# Reading the interface of a minibinder for UPF0102 protein GM556_03450

The starting design is a helical minibinder of 76 residues, modelled against the UPF0102 protein GM556_03450 from Acetobacteraceae.

Target sequence: MVVKPRFSPSPLRRRRGSLAHKAGLEAEKLAEDYIHHQGFTILARRYRTAYGEIDLLAADDDYLLAIEVKQRTTLGEARYAVSTRQSQRLLRAFQLVIETHPEWQRENTRVDVIIIDIAGEIDHIRDALRLT

Starting binder sequence: DIFAEYREALNKMSPEEVEKLIAEVKDERIKRIARAHYRKFKESGGGNPLVAMNLRFAIRLHAEEKGISLEEYLKQ

The predicted pose of the binder on its target:
């Protein structure tokens, strides 16, 4: 179920502060809740490695997921694929996760992107890391 | 492609050679996972970087230590 953001600033309060900062924190919380309701256990948030940070790591019995969370207010339409540079960063970071946490390995490994717009609607792009 | 060298090495090995490396893993869960990833590697023709990444973990453990088995790595 997609839930609208619970903050409801007046038009003036939206102009007074950076809504991108608050929306970013809320977007990550919404993505986490969404993934949890899909039946995954959250393993880590903002997981730091020498190659960068992974927004969410999650697993169920069959899958280990690395999840990137994106907001539409800044991105336009390039939402179905991770860029080549970001893909390489994610693959290197994910390799370190597996080497340091062999207990997190599953028979399936996947990278997903969750896009959340300002209305709180979610677009879950499964298996977003493809080289072809 | 950070996995290209590893993918090429796996493609030069016969299925029997890869299965021998996997069979040396004593942890049955990790062995099962490695076999599942190798099956997917063969099905994809080696083009899926996530599958290659997981196989690299298993094979690098064996090769990196000059004959150290996957079992020895898993004890770390």
């Amino acid at each position: 179920m997609v839930v609208k953001p619970r903050f409801s600033p007046s038009p003036l309060r939206r102009r007074r502060g950076s809504l991108a900062h608050k929306a970013g924190l809320e977007a990550e919380k919404l993505a986490e809740d969404y993934i949890h309701h899909q039946g995954f256990t959250i393993l880590a948030r903002r997981y730091r490695t020498a190659y960068g940070e992974i927004d969410l790591l999650a697993a169920d019995d069959d899958y280990l997921l690395a999840i990137e969370v994106k907001q539409r207010t800044t991105l336009g339409e390039a939402r179905y694929a991770v860029s080549t540079r970001q893909s390489q960063r994610l693959l290197r970071a994910f390799q370190l996760v597996i080497e340091t946490h062999p207990e997190w390995q599953r028979e399936n490994t996947r990278v997903d992107v969750i896009i959340i717009d300002i209305a709180g609607e979610i677009d879950h792009i499964r298996d977003a890391l493809r080289l072809t | 492609d950070i996995f290209a060298e590893y993918r090429e090495a796996l493609n030069k090995m016969s299925p029997e050679e890869v299965e021998k490396l996997i069979a040396e893993v004593k942890d049955e869960r990790i062995k099962r996972i490695a076999r599942a990833h190798y099956r997917k590697f063969k099905e994809s023709g080696g083009g899926n970087p996530l599958v290659a990444m997981n196989l690299r973990f298993a094979i690098r453990l064996h090769a990196e230590e000059k004959g150290i088995s996957l079992e020895e790595y898993l004890k770390q």

The binder's fourth helix lies against a target helix carrying L91, F94, Q95, I98 and E99, and reaches the target strand around T109. Its third helix follows the target loop from Q105 to E107, while its N-terminal end sits by target L91 and R92.

Every structure and binding effect here is computed rather than measured. Each mutant is made from the best binder so far, called the template, and compared with it. Mutated positions always belong to the binder.

## I to L at position 30, L to I at position 70

Q: Binder I30 grazes target P102 and Q105, and binder L70 has no lasting contact. Should I expect these mutations to leave binding intact, or change it?

A: Change it, for the better, the prediction says. L30 rests against both target residues while I70 stays uninvolved, so the leucine's fit is the likelier cause. Both mutations enter the template.

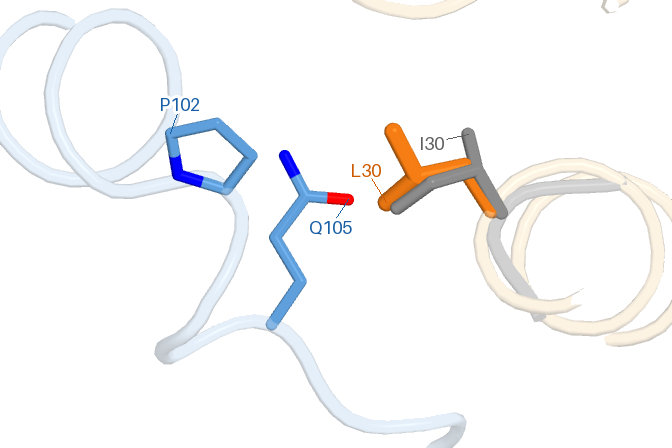
I to L at position 30, with the old side chain gray, the new one orange, and target P102 and Q105 blue. These views use one predicted model apiece and draw its polar contacts as dashes; the text goes by what most predictions agree on, which may be fewer bonds.

## I to K at position 33, P to G at position 49, F to Y at position 57

Q: Binder I33 lies along target Q105 to E107, P49 meets target L91, and F57 meets target E99. Assume these mutations are introduced. Is binding predicted to drop?

A: Yes, steeply, and no reliable bound arrangement emerges. A charge near target R106 or a more flexible fourth helix could be responsible, but the three effects cannot be separated.

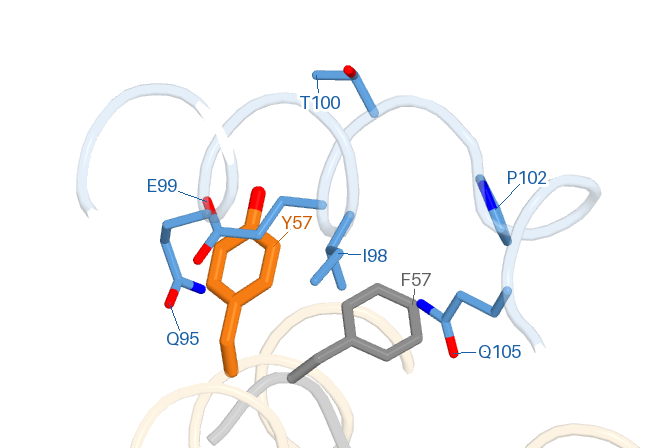
F to Y at position 57, overlaid on the template's pose near target I98, E99, P102 and Q105.

## D to Q at position 1, K to Y at position 40, F to T at position 57

Q: Binder D1 brushes target Q88, K40 hydrogen-bonds to target N108 and the E107 backbone, and F57 touches target E99. With these mutations, is binding tightened or loosened?

A: Greatly loosened, by the look of the prediction, which cannot place the binder with confidence. Losing the lysine's hydrogen bonds is one possible cause.

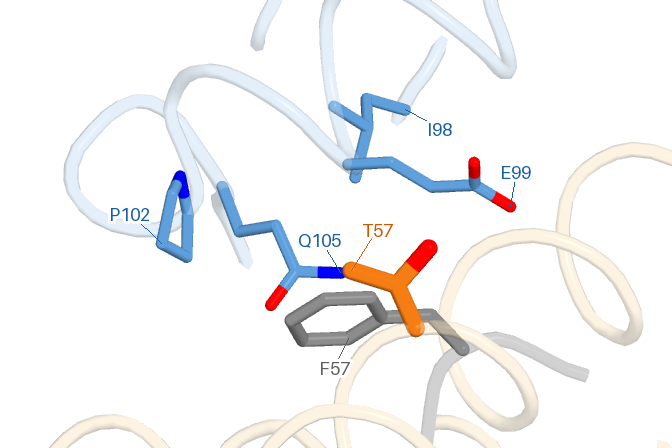
F to T at position 57, beside target I98, E99, P102 and Q105.

## R to K at position 60

Q: Binder R60 leans on target E99 and forms a salt bridge with it. Is the lysine mutant a stronger or weaker binder than the template?

A: Stronger, as modelled, and it becomes the template. K60 keeps the positive charge but makes no persistent target contact in this model, so the contacts do not explain the gain.

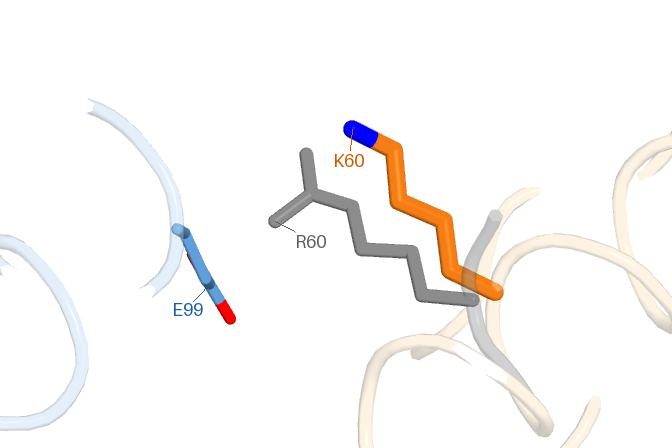
R to K at position 60, beside target E99.

## F to L at position 3, H to Y at position 37, R to S at position 56

Q: Binder F3 touches target L91, H37 hydrogen-bonds to the backbone of target R106 and E107, and R56 pairs with target E99. Is this mutant a poorer binder than the template?

A: Yes, it is predicted to be far poorer, with no dependable pose. Serine cannot form the salt bridge, and tyrosine may be too long to reproduce the histidine's bonds.

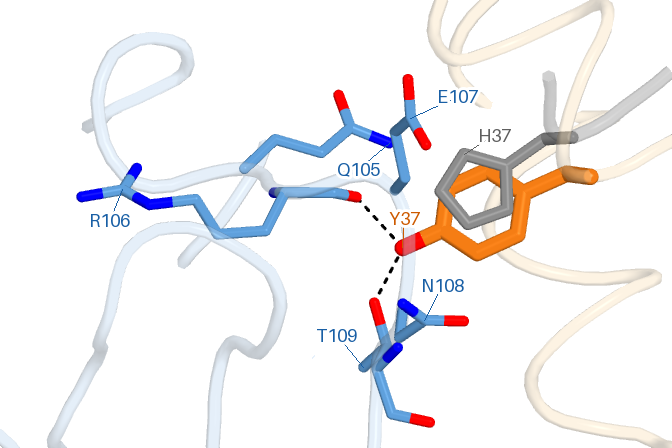
H to Y at position 37, beside target Q105 through T109.

## F to H at position 3, L to V at position 30

Q: Binder F3 sits against target L91, and L30 against target P102 and Q105. Should I expect these mutations to preserve binding, or change it?

A: Expect a large change for the worse. H3 only skims target Q95, and V30 loses contact. Binder N54 gains a hydrogen bond to target Q105, but I33 leaves target E107. A more polar ring and a shorter side chain probably weaken two patches of packing at once.

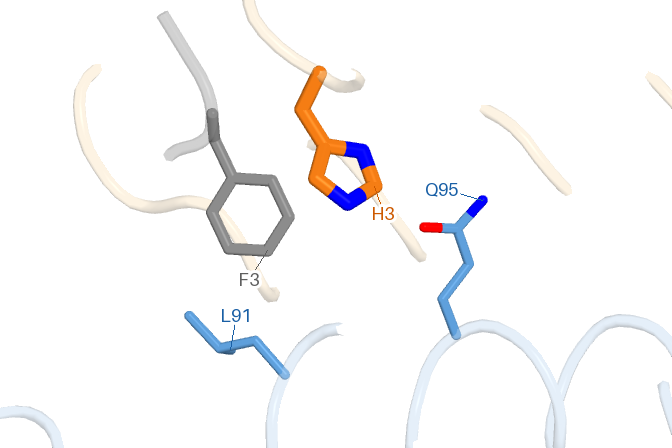
F to H at position 3, beside target L91 and Q95.

## F to Y at position 3, E to A at positions 24 and 65

Q: Binder F3 contacts target L91, while neither glutamate engages the target. Suppose all three are replaced. Is binding predicted to drop?

A: No, it is predicted to rise, and all three mutations are kept. Y3 holds on to target L91 and adds a hydrogen bond to target Q95. A ring with a hydroxyl seems suited to that mixed surface, though the alanines may contribute indirectly.

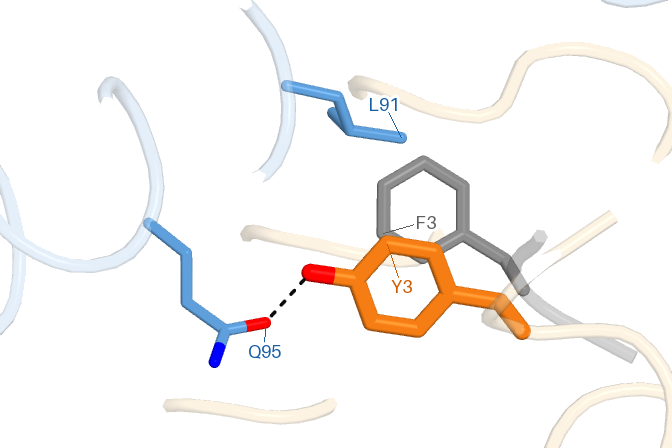
F to Y at position 3, beside target L91 and Q95.

## L to A at position 50

Q: Binder L50 nestles among target L91, F94, R110 and L129. With alanine here, is binding tightened or loosened?

A: Sharply loosened, in the model. A50 reaches only target T109, and binder N54 loses its hydrogen bond to that residue. A methyl group apparently leaves this mostly hydrophobic pocket underfilled.

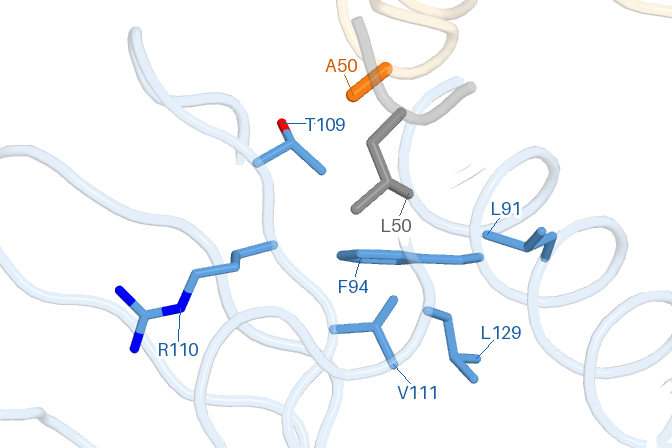
L to A at position 50, among target L91, F94, T109, R110, V111 and L129.

## L to S at position 30, L to M at position 50, F to V at position 57

Q: Binder L30 touches target Q105, L50 fills the pocket by target F94, and F57 now lacks a steady partner. Is this mutant stronger or weaker than the template?

A: Weaker, by prediction. M50 still occupies the pocket and V57 meets target Q95, I98 and E99, but S30 loses contact. That loss, or methionine's flexibility, may outweigh the added packing.

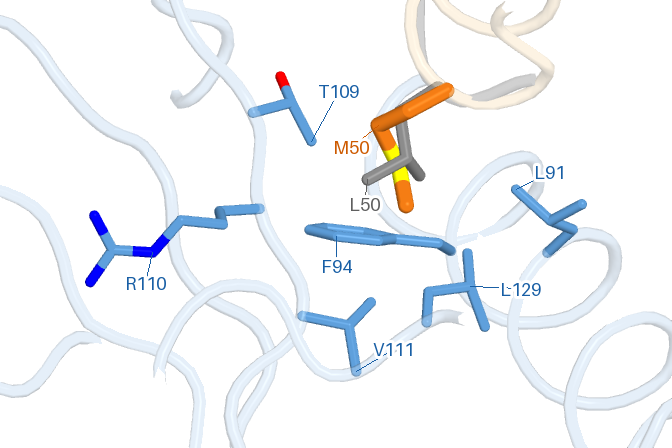
L to M at position 50, among target L91, F94, T109, V111 and L129.

## D to N at position 1, R to P at position 29, H to T at position 37

Q: Binder D1 is free, while R29 hydrogen-bonds to the target backbone at E103 and Q105, and binder H37 does so at R106 and E107. Is this mutant a poorer binder?

A: Yes, much poorer as computed, and its placement is uncertain. Proline cannot donate hydrogen bonds and may distort the helix, while threonine may be too short to reach the target loop.

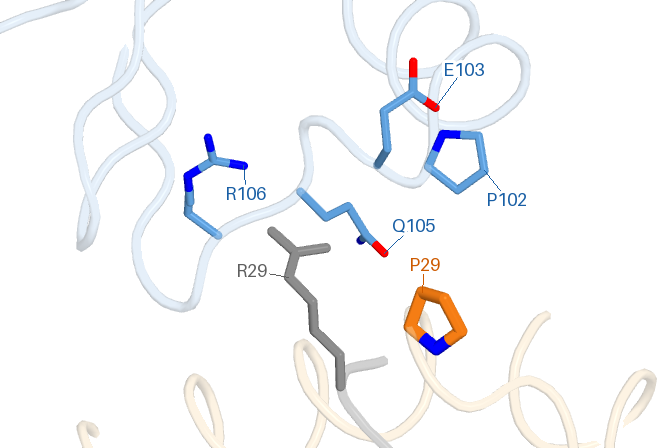
R to P at position 29, overlaid on the template's pose near target P102, E103, Q105 and R106.

## M to Y at position 53

Q: Binder M53 lies across target F94, Q95 and I98. Should I expect tyrosine to leave binding intact, or change it?

A: Change it, with a large predicted loss. Y53 retains target Q95 and I98 but misses F94. A flexible, nonpolar methionine probably fits a recess that a rigid ring cannot.

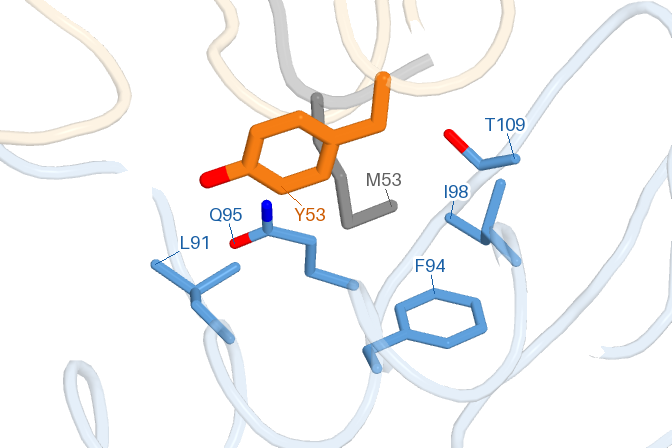
M to Y at position 53, beside target F94, Q95 and I98.

## P to V at position 49, F to S at position 57

Q: Binder P49 touches target L131, and F57 has no settled contact. Assume both mutations are made. Is binding predicted to drop?

A: No, it is predicted to stay about level, and the template is unchanged. V49 touches target L91 and L131, and S57 touches target I98. The phenylalanine seems to contribute little here, although opposing effects could cancel.

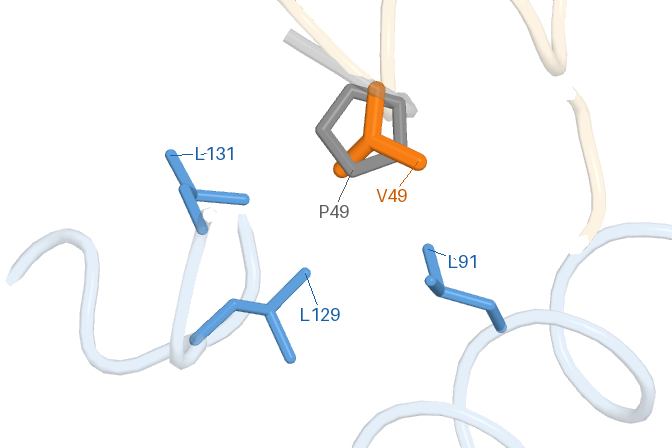
P to V at position 49, beside target L91, L129 and L131.

## R to H at position 29, A to G at position 36, F to M at position 57

Q: Binder R29 bonds to the backbone of target E103 and Q105, A36 rests on target E107, and F57 is unengaged. Do these mutations tighten or loosen binding?

A: They loosen it greatly in the prediction, leaving no trustworthy pose. Histidine lacks arginine's reach and glycine tends to destabilize helices, so either could undermine the hold on the target loop.

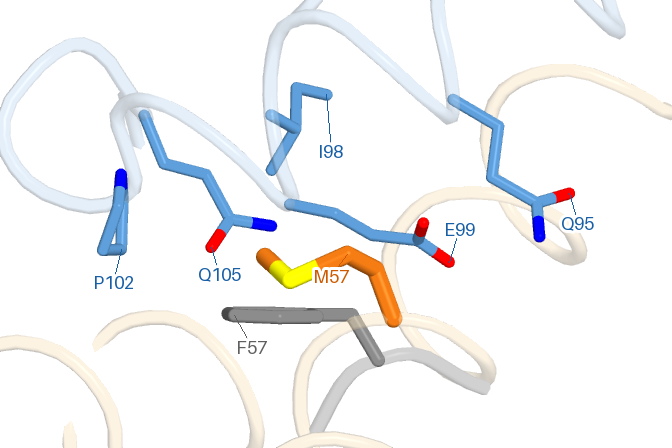
F to M at position 57, beside target Q95, I98, E99, P102 and Q105.

## E to P at position 5, F to Y at position 57

Q: Neither binder E5 nor F57 has a steady target contact. Is this mutant a stronger or weaker binder than the template?

A: Far stronger, as predicted, and both mutations join the template. Y57 settles against target E99, P102 and Q105, and binder P49 regains target L91. Tyrosine plausibly suits this partly polar patch, though P5, still off the interface, may help indirectly. The same tyrosine appears in an earlier losing mutant, which suggests that its companion mutations or that earlier template account for the loss.

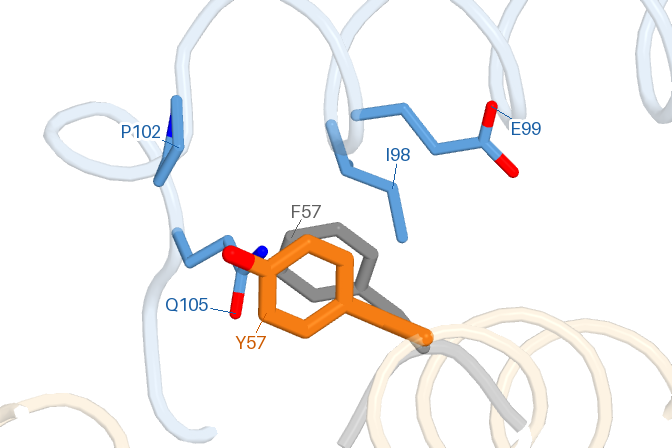
F to Y at position 57, beside target I98, E99, P102 and Q105.

## N to Y at position 54

Q: Binder N54 hydrogen-bonds to target T109. Is the tyrosine mutant a poorer binder than the template?

A: Yes, far poorer in the model. Y54 reaches target I98, Q105 and the R106 backbone, but the binder shifts, pulling its I2 off target R92 and costing its Y3 the packing against target L91 and the bond to Q95. The ring seems too bulky for the original fit.

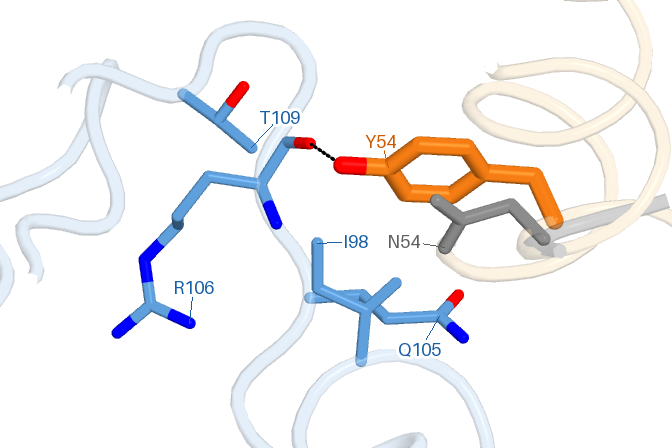
N to Y at position 54, with the old binder overlaid on the new pose near target I98, Q105, R106 and T109.

## R to A at position 29, K to D at position 40, Y to S at position 57

Q: Binder R29 and K40 bond to the backbone of target Q105 and E107 respectively, and Y57 covers target E99, P102 and Q105. Should I expect binding to stay intact, or change?

A: Expect it to become much worse, with no convincing pose. All three side chains shorten, and aspartate may repel target E107, so several causes are plausible.

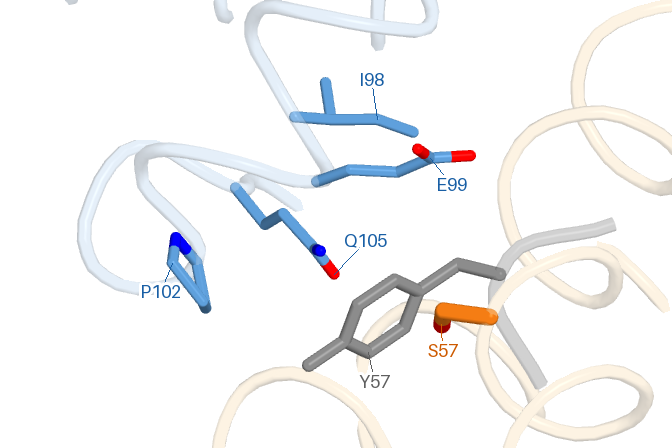
Y to S at position 57, overlaid on the template's pose near target I98, E99, P102 and Q105.

## R to K at position 29, R to Y at position 56

Q: Binder R29 bonds to the target Q105 backbone, while R56 touches target Q95 and forms a salt bridge with target E99. Assume both are replaced. Is binding predicted to drop?

A: Yes, by a wide margin. K29 loses the bond yet stays near the like-charged target R106, Y56 disengages, and binder L30 loses its packing. New polar contacts elsewhere apparently cannot make up for these losses.

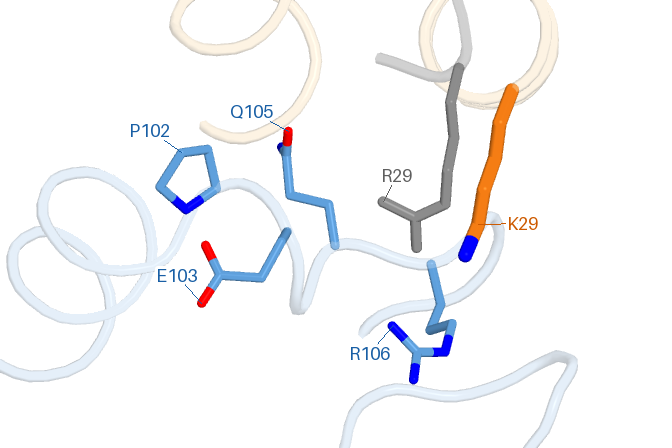
R to K at position 29, beside target P102, E103, Q105 and R106.

## N to E at position 11, V to M at position 25, H to N at position 37

Q: Binder N11 and V25 are off the interface, while H37 rests on target E107 and bonds to the backbone there and at target R106. With these mutations, is binding tightened or loosened?

A: Much loosened, judging by the prediction. N37 keeps only the bond to target E107, and binder L30 and Y57 both lose packing. E11 and M25 make no steady contact, so the lost histidine ring is the leading suspect.

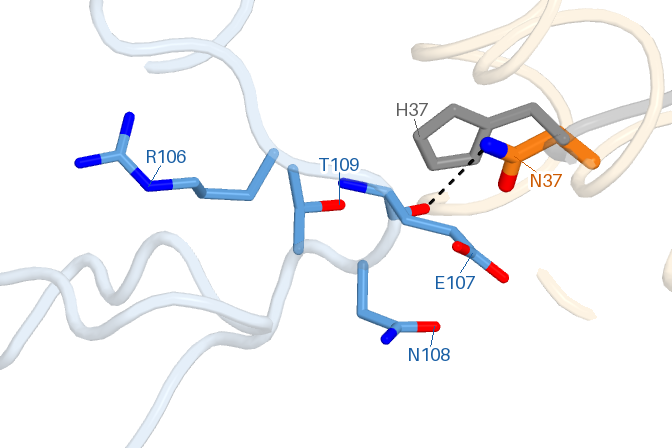
H to N at position 37, beside target R106, E107, N108 and T109.

## The final design and what the target wants

The best design overall is the template formed by E to P at position 5 and F to Y at position 57. It also carries binder Y3, A24, L30, K60, A65 and I70. It is predicted to bind far better than the start, with a confidently modelled interface.

Final binder sequence: DIYAPYREALNKMSPEEVEKLIAAVKDERLKRIARAHYRKFKESGGGNPLVAMNLRYAIKLHAEAKGISIEEYLKQ

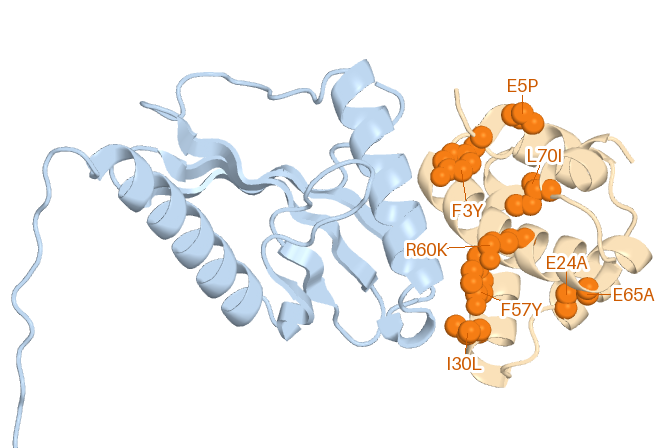
The final complex, with the target pale blue, the binder pale orange, and side chains that differ from the start as orange spheres.

At the centre, the predictions favor well-fitted nonpolar side chains: binder L50 among target L91, F94 and V111, and binder M53 across target F94 and I98. Beside them, a compact N54 bonds to target T109. Single mutations argue against alanine at position 50 and tyrosine at position 53 or 54.

At the partly polar edges, they favor tyrosine at position 3, against target L91 and Q95, and at position 57, against target E99, P102 and Q105. Binder R56 supplies a salt bridge to target E99, while lysine is preferred to arginine at position 60.

Along the target loop, they favor binder R29, H37 and K40 as hydrogen-bond partners for the backbone, with binder L30 and I33 packing alongside. That evidence comes from combined mutations, so each residue's share is uncertain. On balance, the predictions favor keeping the reach of these side chains and avoiding proline, glycine or added negative charge on this face of the third helix.